# A minibinder for an Erysipelothrix effector binding domain

The surface this binder covers is built mainly from two helical stretches of the target and their neighbouring loops, where exposed hydrophobic side chains lie among glutamates and lysines. The target is an integron-associated effector binding protein domain-containing protein from Erysipelothrix, possibly a single domain of it. All structures and binding outcomes here are computed predictions, and none has been measured.

Target sequence: MNLFIREDIRTNSLDDPEFEQKLTSMWERFNTSLPHYDAAKYAVYTDYKTDYKGLYSLGLATEYEQTSELLVVDDRNDYQVFPVDVADKFGVLNTWKLIWSLETSGKLKRAYTIDFEKYYEDGRIDIFIAVE

Starting binder, 93 residues: LKVLNPEEALKTIEELADMAKRIKGSNAGDGVEFLLMRMHDLIKNGELKSEEGRRKFKDYGARLESILEEFPEYEEILESDEFKELQRFVERQ

Folding the sequences together gives this model.
Amino acid sequence: MNLFIREDIRTNSLDDPEFEQKLTSMWERFNTSLPHYDAAKYAVYTDYKTDYKGLYSLGLATEYEQTSELLVVDDRNDYQVFPVDVADKFGVLNTWKLIWSLETSGKLKRAYTIDFEKYYEDGRIDIFIAVE
Amino acid sequence: LKVLNPEEALKTIEELADMAKRIKGSNAGDGVEFLLMRMHDLIKNGELKSEEGRRKFKDYGARLESILEEFPEYEEILESDEFKELQRFVERQ
Repeated sequence: MNLFIREDIRTNSLDDPEFEQKLTSMWERFNTSLPHYDAAKYAVYTDYKTDYKGLYSLGLATEYEQTSELLVVDDRNDYQVFPVDVADKFGVLNTWKLIWSLETSGKLKRAYTIDFEKYYEDGRIDIFIAVE
Repeated sequence: LKVLNPEEALKTIEELADMAKRIKGSNAGDGVEFLLMRMHDLIKNGELKSEEGRRKFKDYGARLESILEEFPEYEEILESDEFKELQRFVERQ
């Protein structure tokens, strides 16, 4: 799968005092640049320094609106898929909390290669976690 | 404006999250929803009983206000009674 990155930040969400402002700003710019885009949108987590507690890159991407930054995600990689409850006010965040809980308890072995959230045009959201 | 107890603050935060979701039309994990969830977790987990928890809560409240002031689409939230009640609750901590 080819993903064209439109917006990206480097962050440590736990210790970055500007994380929420950066996140809001990047989503605003991304959506403003794509007012009529009618396909899936992606939030992509890459370049992990350590684990989810450390530095990583967060990018916003599409499959079809070309940019100068291409990320190749091999569809044959082992992913565990976590569906988001979109009726939940905190659905995406609660799904990440589940993922972290499973990792901490040893029930999920994360590869820390490329992870992503897929935002479907029909309003579904799936979180794809690379597993060992 | 109501003076909120912790249970009422949880409900007010949930109402603000519903407003934010309607404005953005997604659960994209935008920074307003992140901050509201972090504040909700601090109350729900009893962390406002500690000085460190109260400091985090005030910090998240300040970041929330700053974002709502920066982005025009959040004017409805910024001017809402729910947000003003939450601000007063934050100040009391």

The binder's first helix lies against target Lys89 and Phe90. Its second helix spans the site from target Glu20 and Thr24 to Phe90, Leu93 and Lys97, while its third helix and the following loop run along the target from Pro17 to Glu28. Each variant is made from, and compared with, the parent sequence, meaning the best design so far.

1. Is predicted binding lower or higher after F34V? Much higher. In the binder's second helix, Phe34 rests against target Phe19, Glu20 and Leu93, and valine keeps the same partners. The contacts alone do not explain the gain, though a smaller hydrophobic side chain may fit this space with less strain. F34V enters the parent sequence.

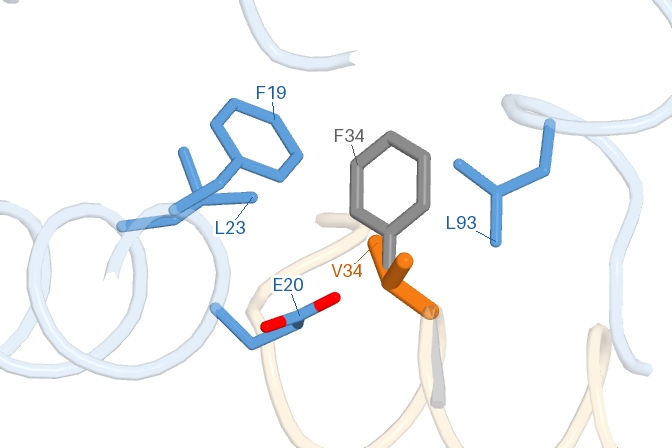
F34V beside target Phe19, Glu20, Leu23 and Leu93, with the old side chain gray, the new one orange and target residues blue. In every panel, a dashed line is a polar contact in that particular model; some don't hold up in repeat predictions, and the text doesn't count them.

2. Do G31M and D41V together make this a better binder? No, a far worse one is predicted. In the second helix, binder Gly31 makes a backbone hydrogen bond to target Thr24, and binder Asp41 forms a salt bridge with target Lys97. The variant cannot be placed reliably. Methionine may crowd a close approach and valine cannot pair with lysine, but their effects are not separated here.

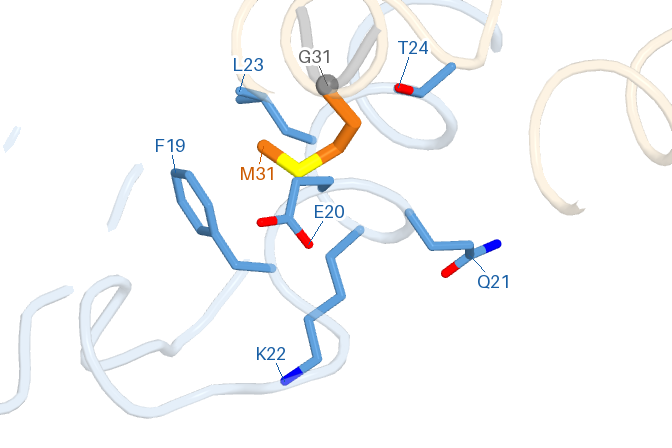
G31M laid onto the parent's pose, with target residues Phe19 through Thr24.

3. What consequence does L35H have for modelled binding? It becomes much weaker. Binder Leu35, in the second helix, lies against target Glu20, and with histidine no dependable binding arrangement emerges. Glutamate has a nonpolar stem beneath its charge, which leucine may cover better than a polar ring can.

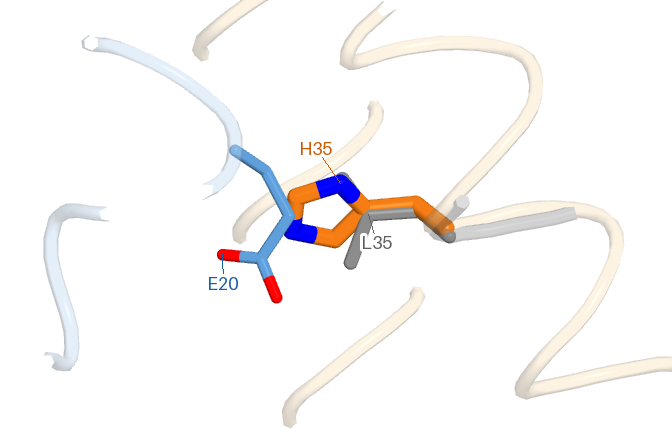
L35H superimposed on the parent's pose, next to target Glu20.

4. Does predicted binding rise after M39I? No, it stays about flat. Binder position 39 is also in the second helix, but neither methionine nor isoleucine keeps a lasting contact with the target, which probably explains the indifference. The parent sequence retains Met39.

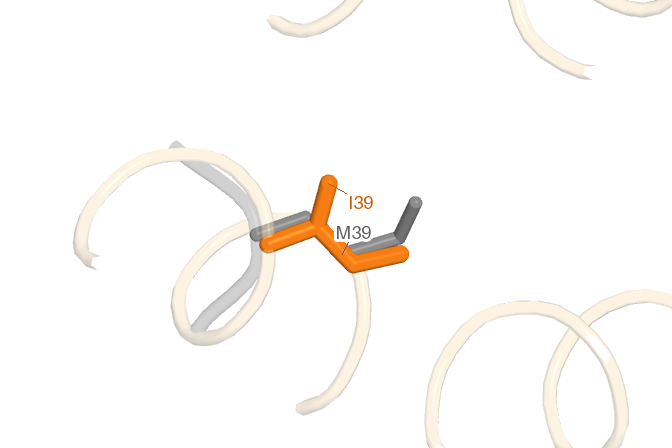
M39I, with no target residue near enough to be drawn.

5. Is computed binding lower or higher after G31K? Much lower. The parent's backbone hydrogen bond from Gly31 to target Thr24 gives way to a complex too uncertain to interpret. Having no side chain, glycine lets helices approach closely, and a long lysine probably finds no room, even with acidic target residues nearby.

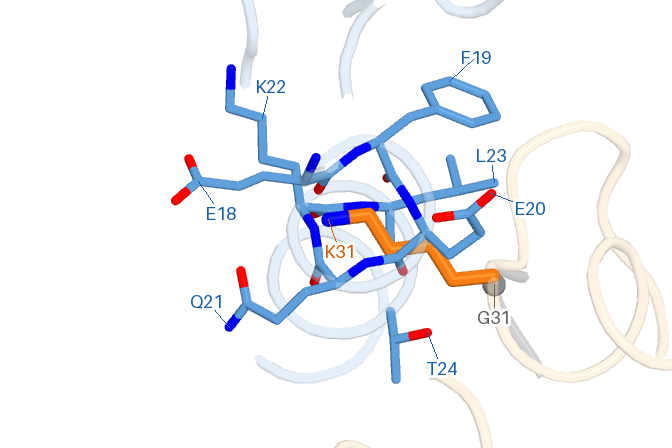
G31K laid onto the parent's pose, with target residues Glu18 through Thr24.

6. Does D30L make this a better binder? No, it is predicted to be about the same. Binder Asp30, in the loop before the second helix, only grazes target Leu23, Thr24 and Trp27, whereas leucine settles against target Val92. Elsewhere, binder Ala17 gains contact with target Lys89, binder Lys21 shifts its hydrogen bond from the target backbone at Lys89 to Val86, and binder Gly31 loses its bond to Thr24. Gains and losses may cancel, and Asp30 stays.

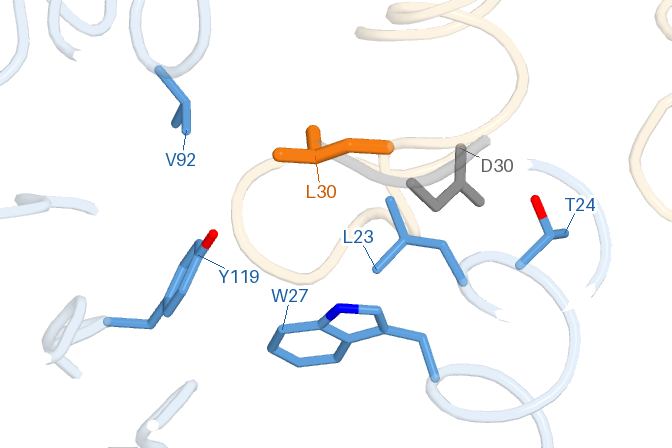
D30L among target Leu23, Thr24, Trp27, Val92 and Tyr119.

7. What does E73K do to predicted binding? Binding becomes stronger. Binder Glu73, in the loop after the third helix, sits near the similarly negative target Glu28. Lysine replaces that pairing with a salt bridge, and binder Asn27 also gains a hydrogen bond to the backbone of target Gly123. Relief of repulsion is a plausible cause, with or without help from the new bonds. E73K is carried forward.

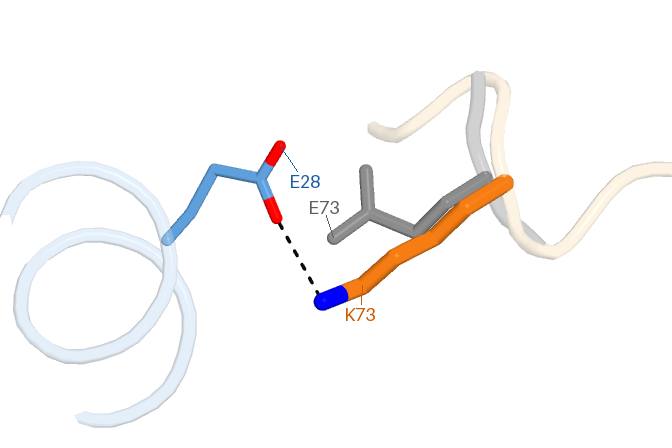
E73K beside target Glu28.

8. Does modelled binding rise after Y74P? No, it falls. Binder Tyr74, in the same loop, only brushes target Thr24, and proline makes no persistent contact. Other binder residues lose more: Asn27 its hydrogen bond to target Gly123, Arg63 its packing against target Pro17, and Glu70 its packing against target Gln21. Although binder Lys21 gains a bond to the backbone of target Asp88, proline may reshape the loop enough to unsettle the third helix.

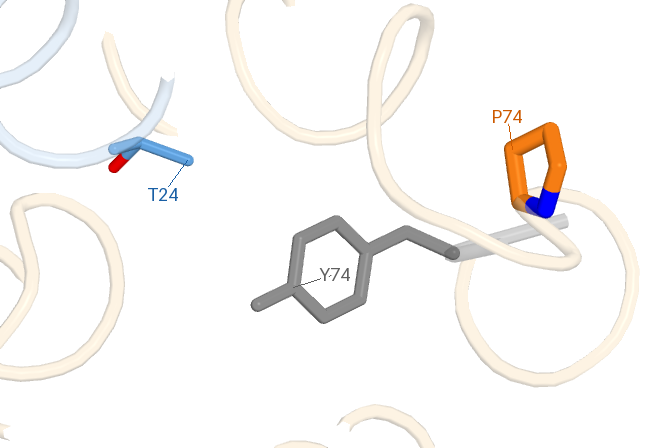
Y74P near target Thr24.

9. Is binding expected to be lower or higher after D30K with G31L? Much lower. In the parent, Asp30 lies against target Thr24 and Gly31 hydrogen-bonds to it, but the variant finds no trustworthy position on the target. Crowding at binder position 31 would agree with G31K, although the lysine at position 30 may contribute.

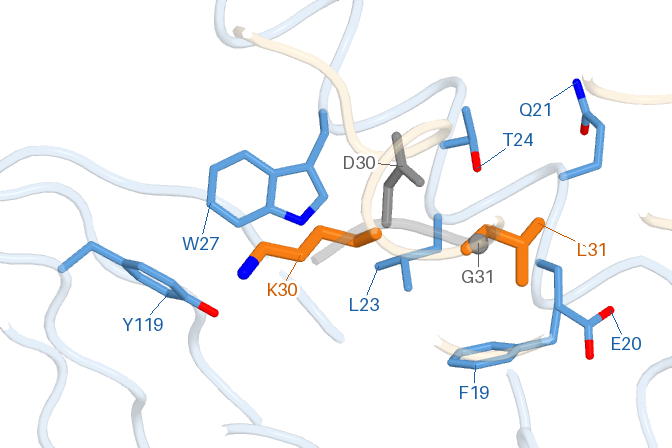
D30K and G31L laid onto the parent's pose, with target residues including Glu20, Leu23, Thr24 and Trp27.

10. Do N27I and D30S make this a better binder? No, a worse one, by prediction. Binder Asn27, in the loop before the second helix, touches target Val86 and hydrogen-bonds to the backbone of Gly123. Isoleucine's side chain cannot make that bond and merely skims target Val92. Binder Ser30 has only faint contact with target Leu23 and Thr24, where aspartate rests against Thr24. Either mutation could loosen the loop's hold.

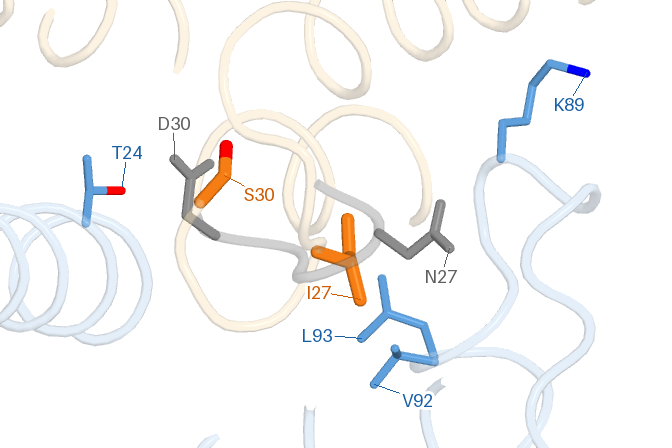
N27I and D30S, with the old binder laid onto the new pose, near target Thr24, Lys89, Val92 and Leu93.

11. What consequence does K73Q have for computed binding? Essentially none. Binder Lys73 forms a salt bridge with target Glu28, which glutamine hardly reaches. Since a neutral residue does about as well as a positive one, the benefit of E73K probably comes mostly from removing the negative charge. Lys73 remains in the parent sequence.

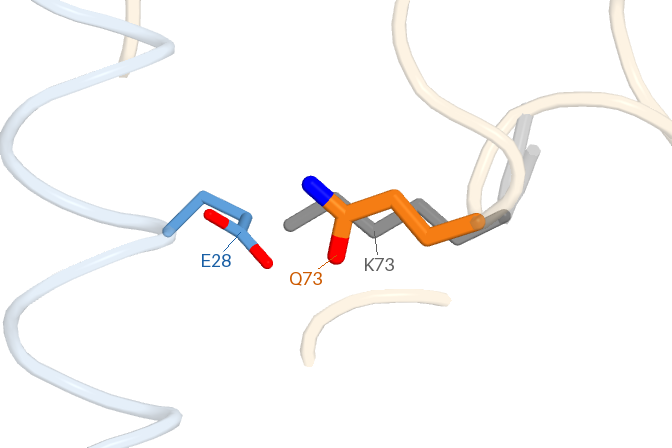
K73Q beside target Glu28.

12. Does predicted binding rise after M37W? No, it falls sharply. Binder Met37, in the second helix, nestles among target Phe90, Leu93 and Lys97, and the tryptophan variant yields no credible complex. A flexible methionine can follow the shape of such a groove, whereas a broad, rigid ring system is probably too large for it.

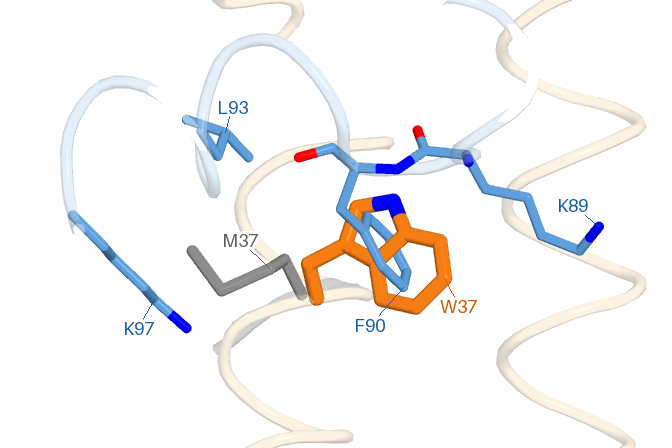
M37W superimposed on the parent's pose, with target Lys89, Phe90, Leu93 and Lys97.

13. Is modelled binding lower or higher after V32S with R63W? Much lower. Binder Val32, in the second helix, has only marginal contact with target Thr24. Binder Arg63, in the third, leans on target Pro17 and forms a salt bridge with Glu20. The variant's placement is unresolved. Tryptophan cannot supply that charge pairing, and serine might weaken the binder's own packing, so neither can be blamed alone.

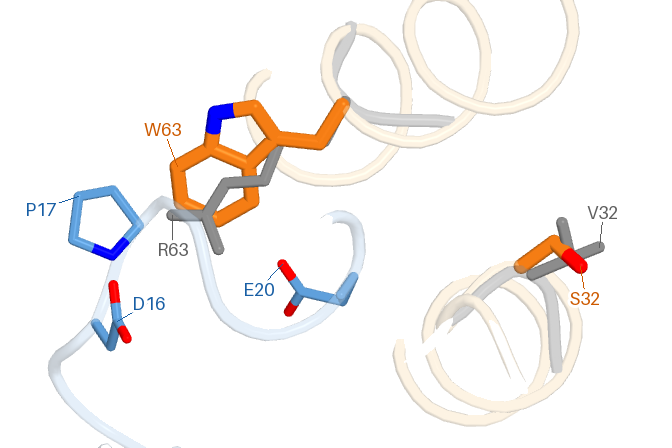
V32S and R63W laid onto the parent's pose, with target Asp16, Pro17 and Glu20.

14. Do G29P and H40E make this a better binder? Yes, they are predicted to. In the binder's loop, Gly29 scarcely meets target Leu23 and Trp27, while proline sits against target Val92 and Leu93. In the second helix, Glu40 gives up most of histidine's contact with target Phe90, and binder Glu33 gains contact with that ring. Binder Asn27 loses its bond to target Gly123. Proline may help by covering hydrophobic surface and stiffening the loop, but neither mutation is tested alone. Both join the parent sequence.

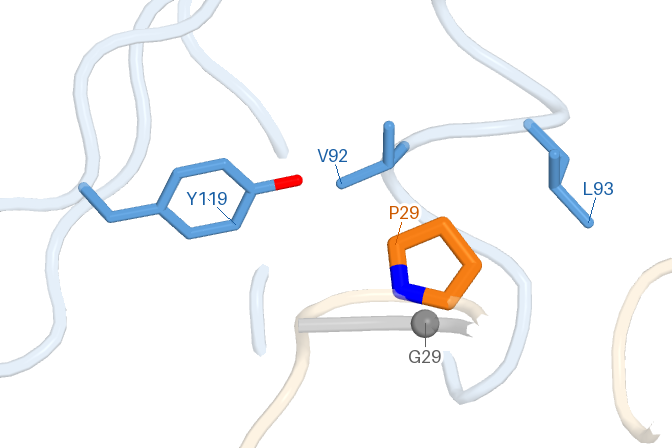
G29P with target Val92, Leu93 and Tyr119.

15. What does G31N do to predicted binding? Binding becomes much weaker. Binder Gly31 hydrogen-bonds through its backbone to target Thr24, and with asparagine there is no well-defined complex to inspect. Even this modest polar side chain is poorly tolerated, which suggests a lack of space or a backbone shape that needs glycine.

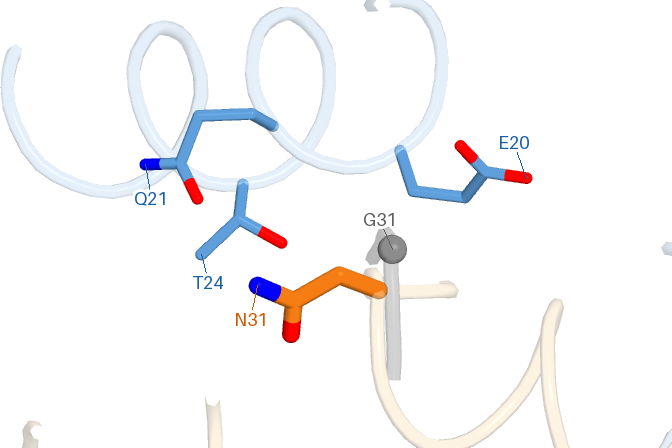
G31N with target Glu20, Gln21 and Thr24.

16. Does computed binding rise after E33F with L36E? No, it falls. Both positions, in the binder's second helix, touch target Phe90 before and after, and Phe33 also reaches target Lys89. Binder Arg38 loses a hydrogen bond to the backbone of target Ser13. Replacing leucine with a charge beside an aromatic ring may cost more than phenylalanine returns, though the pair leaves the cause open.

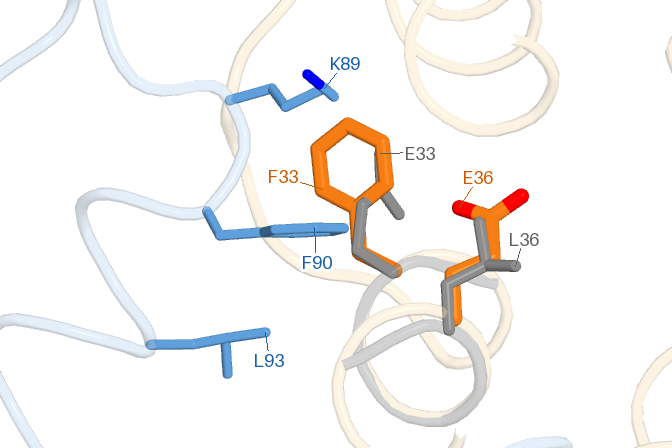
E33F and L36E with target Lys89, Phe90 and Leu93.

17. Is predicted binding lower or higher after R63T? Lower. Binder Arg63 contacts target Pro17 and pairs with Glu20. With threonine the binder is modelled in a different pose, where Thr63 touches target Val81 and Phe82 and hydrogen-bonds to the Val81 backbone. The long, positive arginine therefore seems to help hold the binder in its original position, and it is kept.

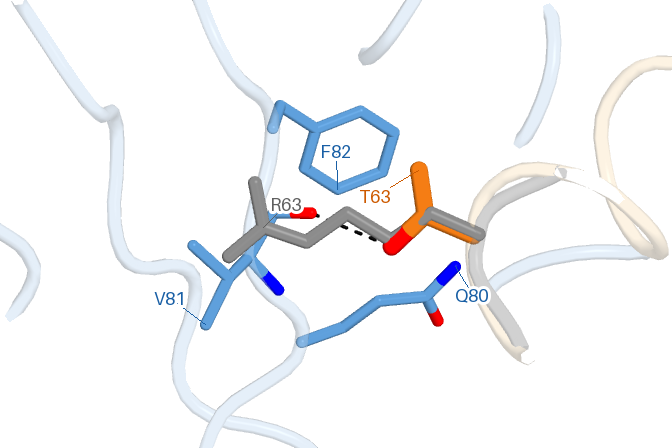
R63T, with the old binder laid onto the new pose, near target Gln80, Val81 and Phe82.

The best design carries G29P, F34V, H40E and E73K, and it is predicted to bind far better than the starting binder, with a confidently modelled interface.

Final sequence: LKVLNPEEALKTIEELADMAKRIKGSNAPDGVEVLLMRMEDLIKNGELKSEEGRRKFKDYGARLESILEEFPKYEEILESDEFKELQRFVERQ

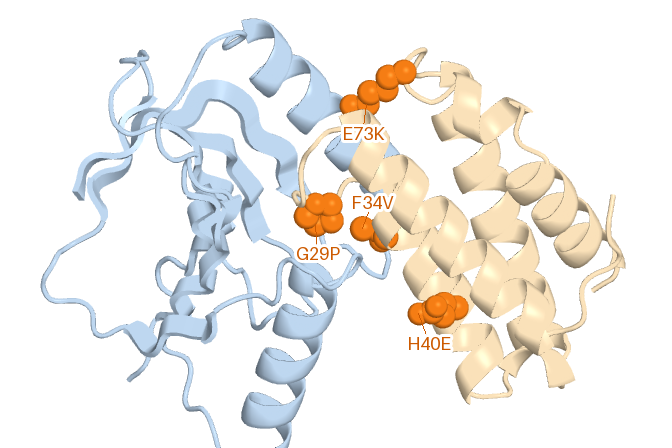
The whole final complex, with the target pale blue, the binder pale orange and the side chains that differ from the start as orange spheres.

Against this target, the predictions favor a second helix that fits closely and carries little extra bulk. That means glycine at binder position 31 beside target Thr24, a compact valine at 34 between target Phe19 and Leu93, leucine at 35 over target Glu20, and a flexible methionine at 37 among target Phe90, Leu93 and Lys97. Proline at binder position 29 together with glutamate at 40 is also favored, as is keeping binder Asn27 and Leu36, although this evidence comes only from paired mutations.

Around that core, the predictions favor charges that suit the target's. Binder Arg38 and Arg63 pair with target Glu20, binder Asp41 with target Lys97, and binder Glu14 and Asp18 with target Lys89, though of these only Arg63 is tested on its own. Binder position 73, facing target Glu28, does about equally well with lysine or glutamine. The things to avoid in the binder are a negative charge at 73, replacement of Gly31, large aromatic rings at 34 or 37, histidine at 35, loss of Arg63 and proline at 74.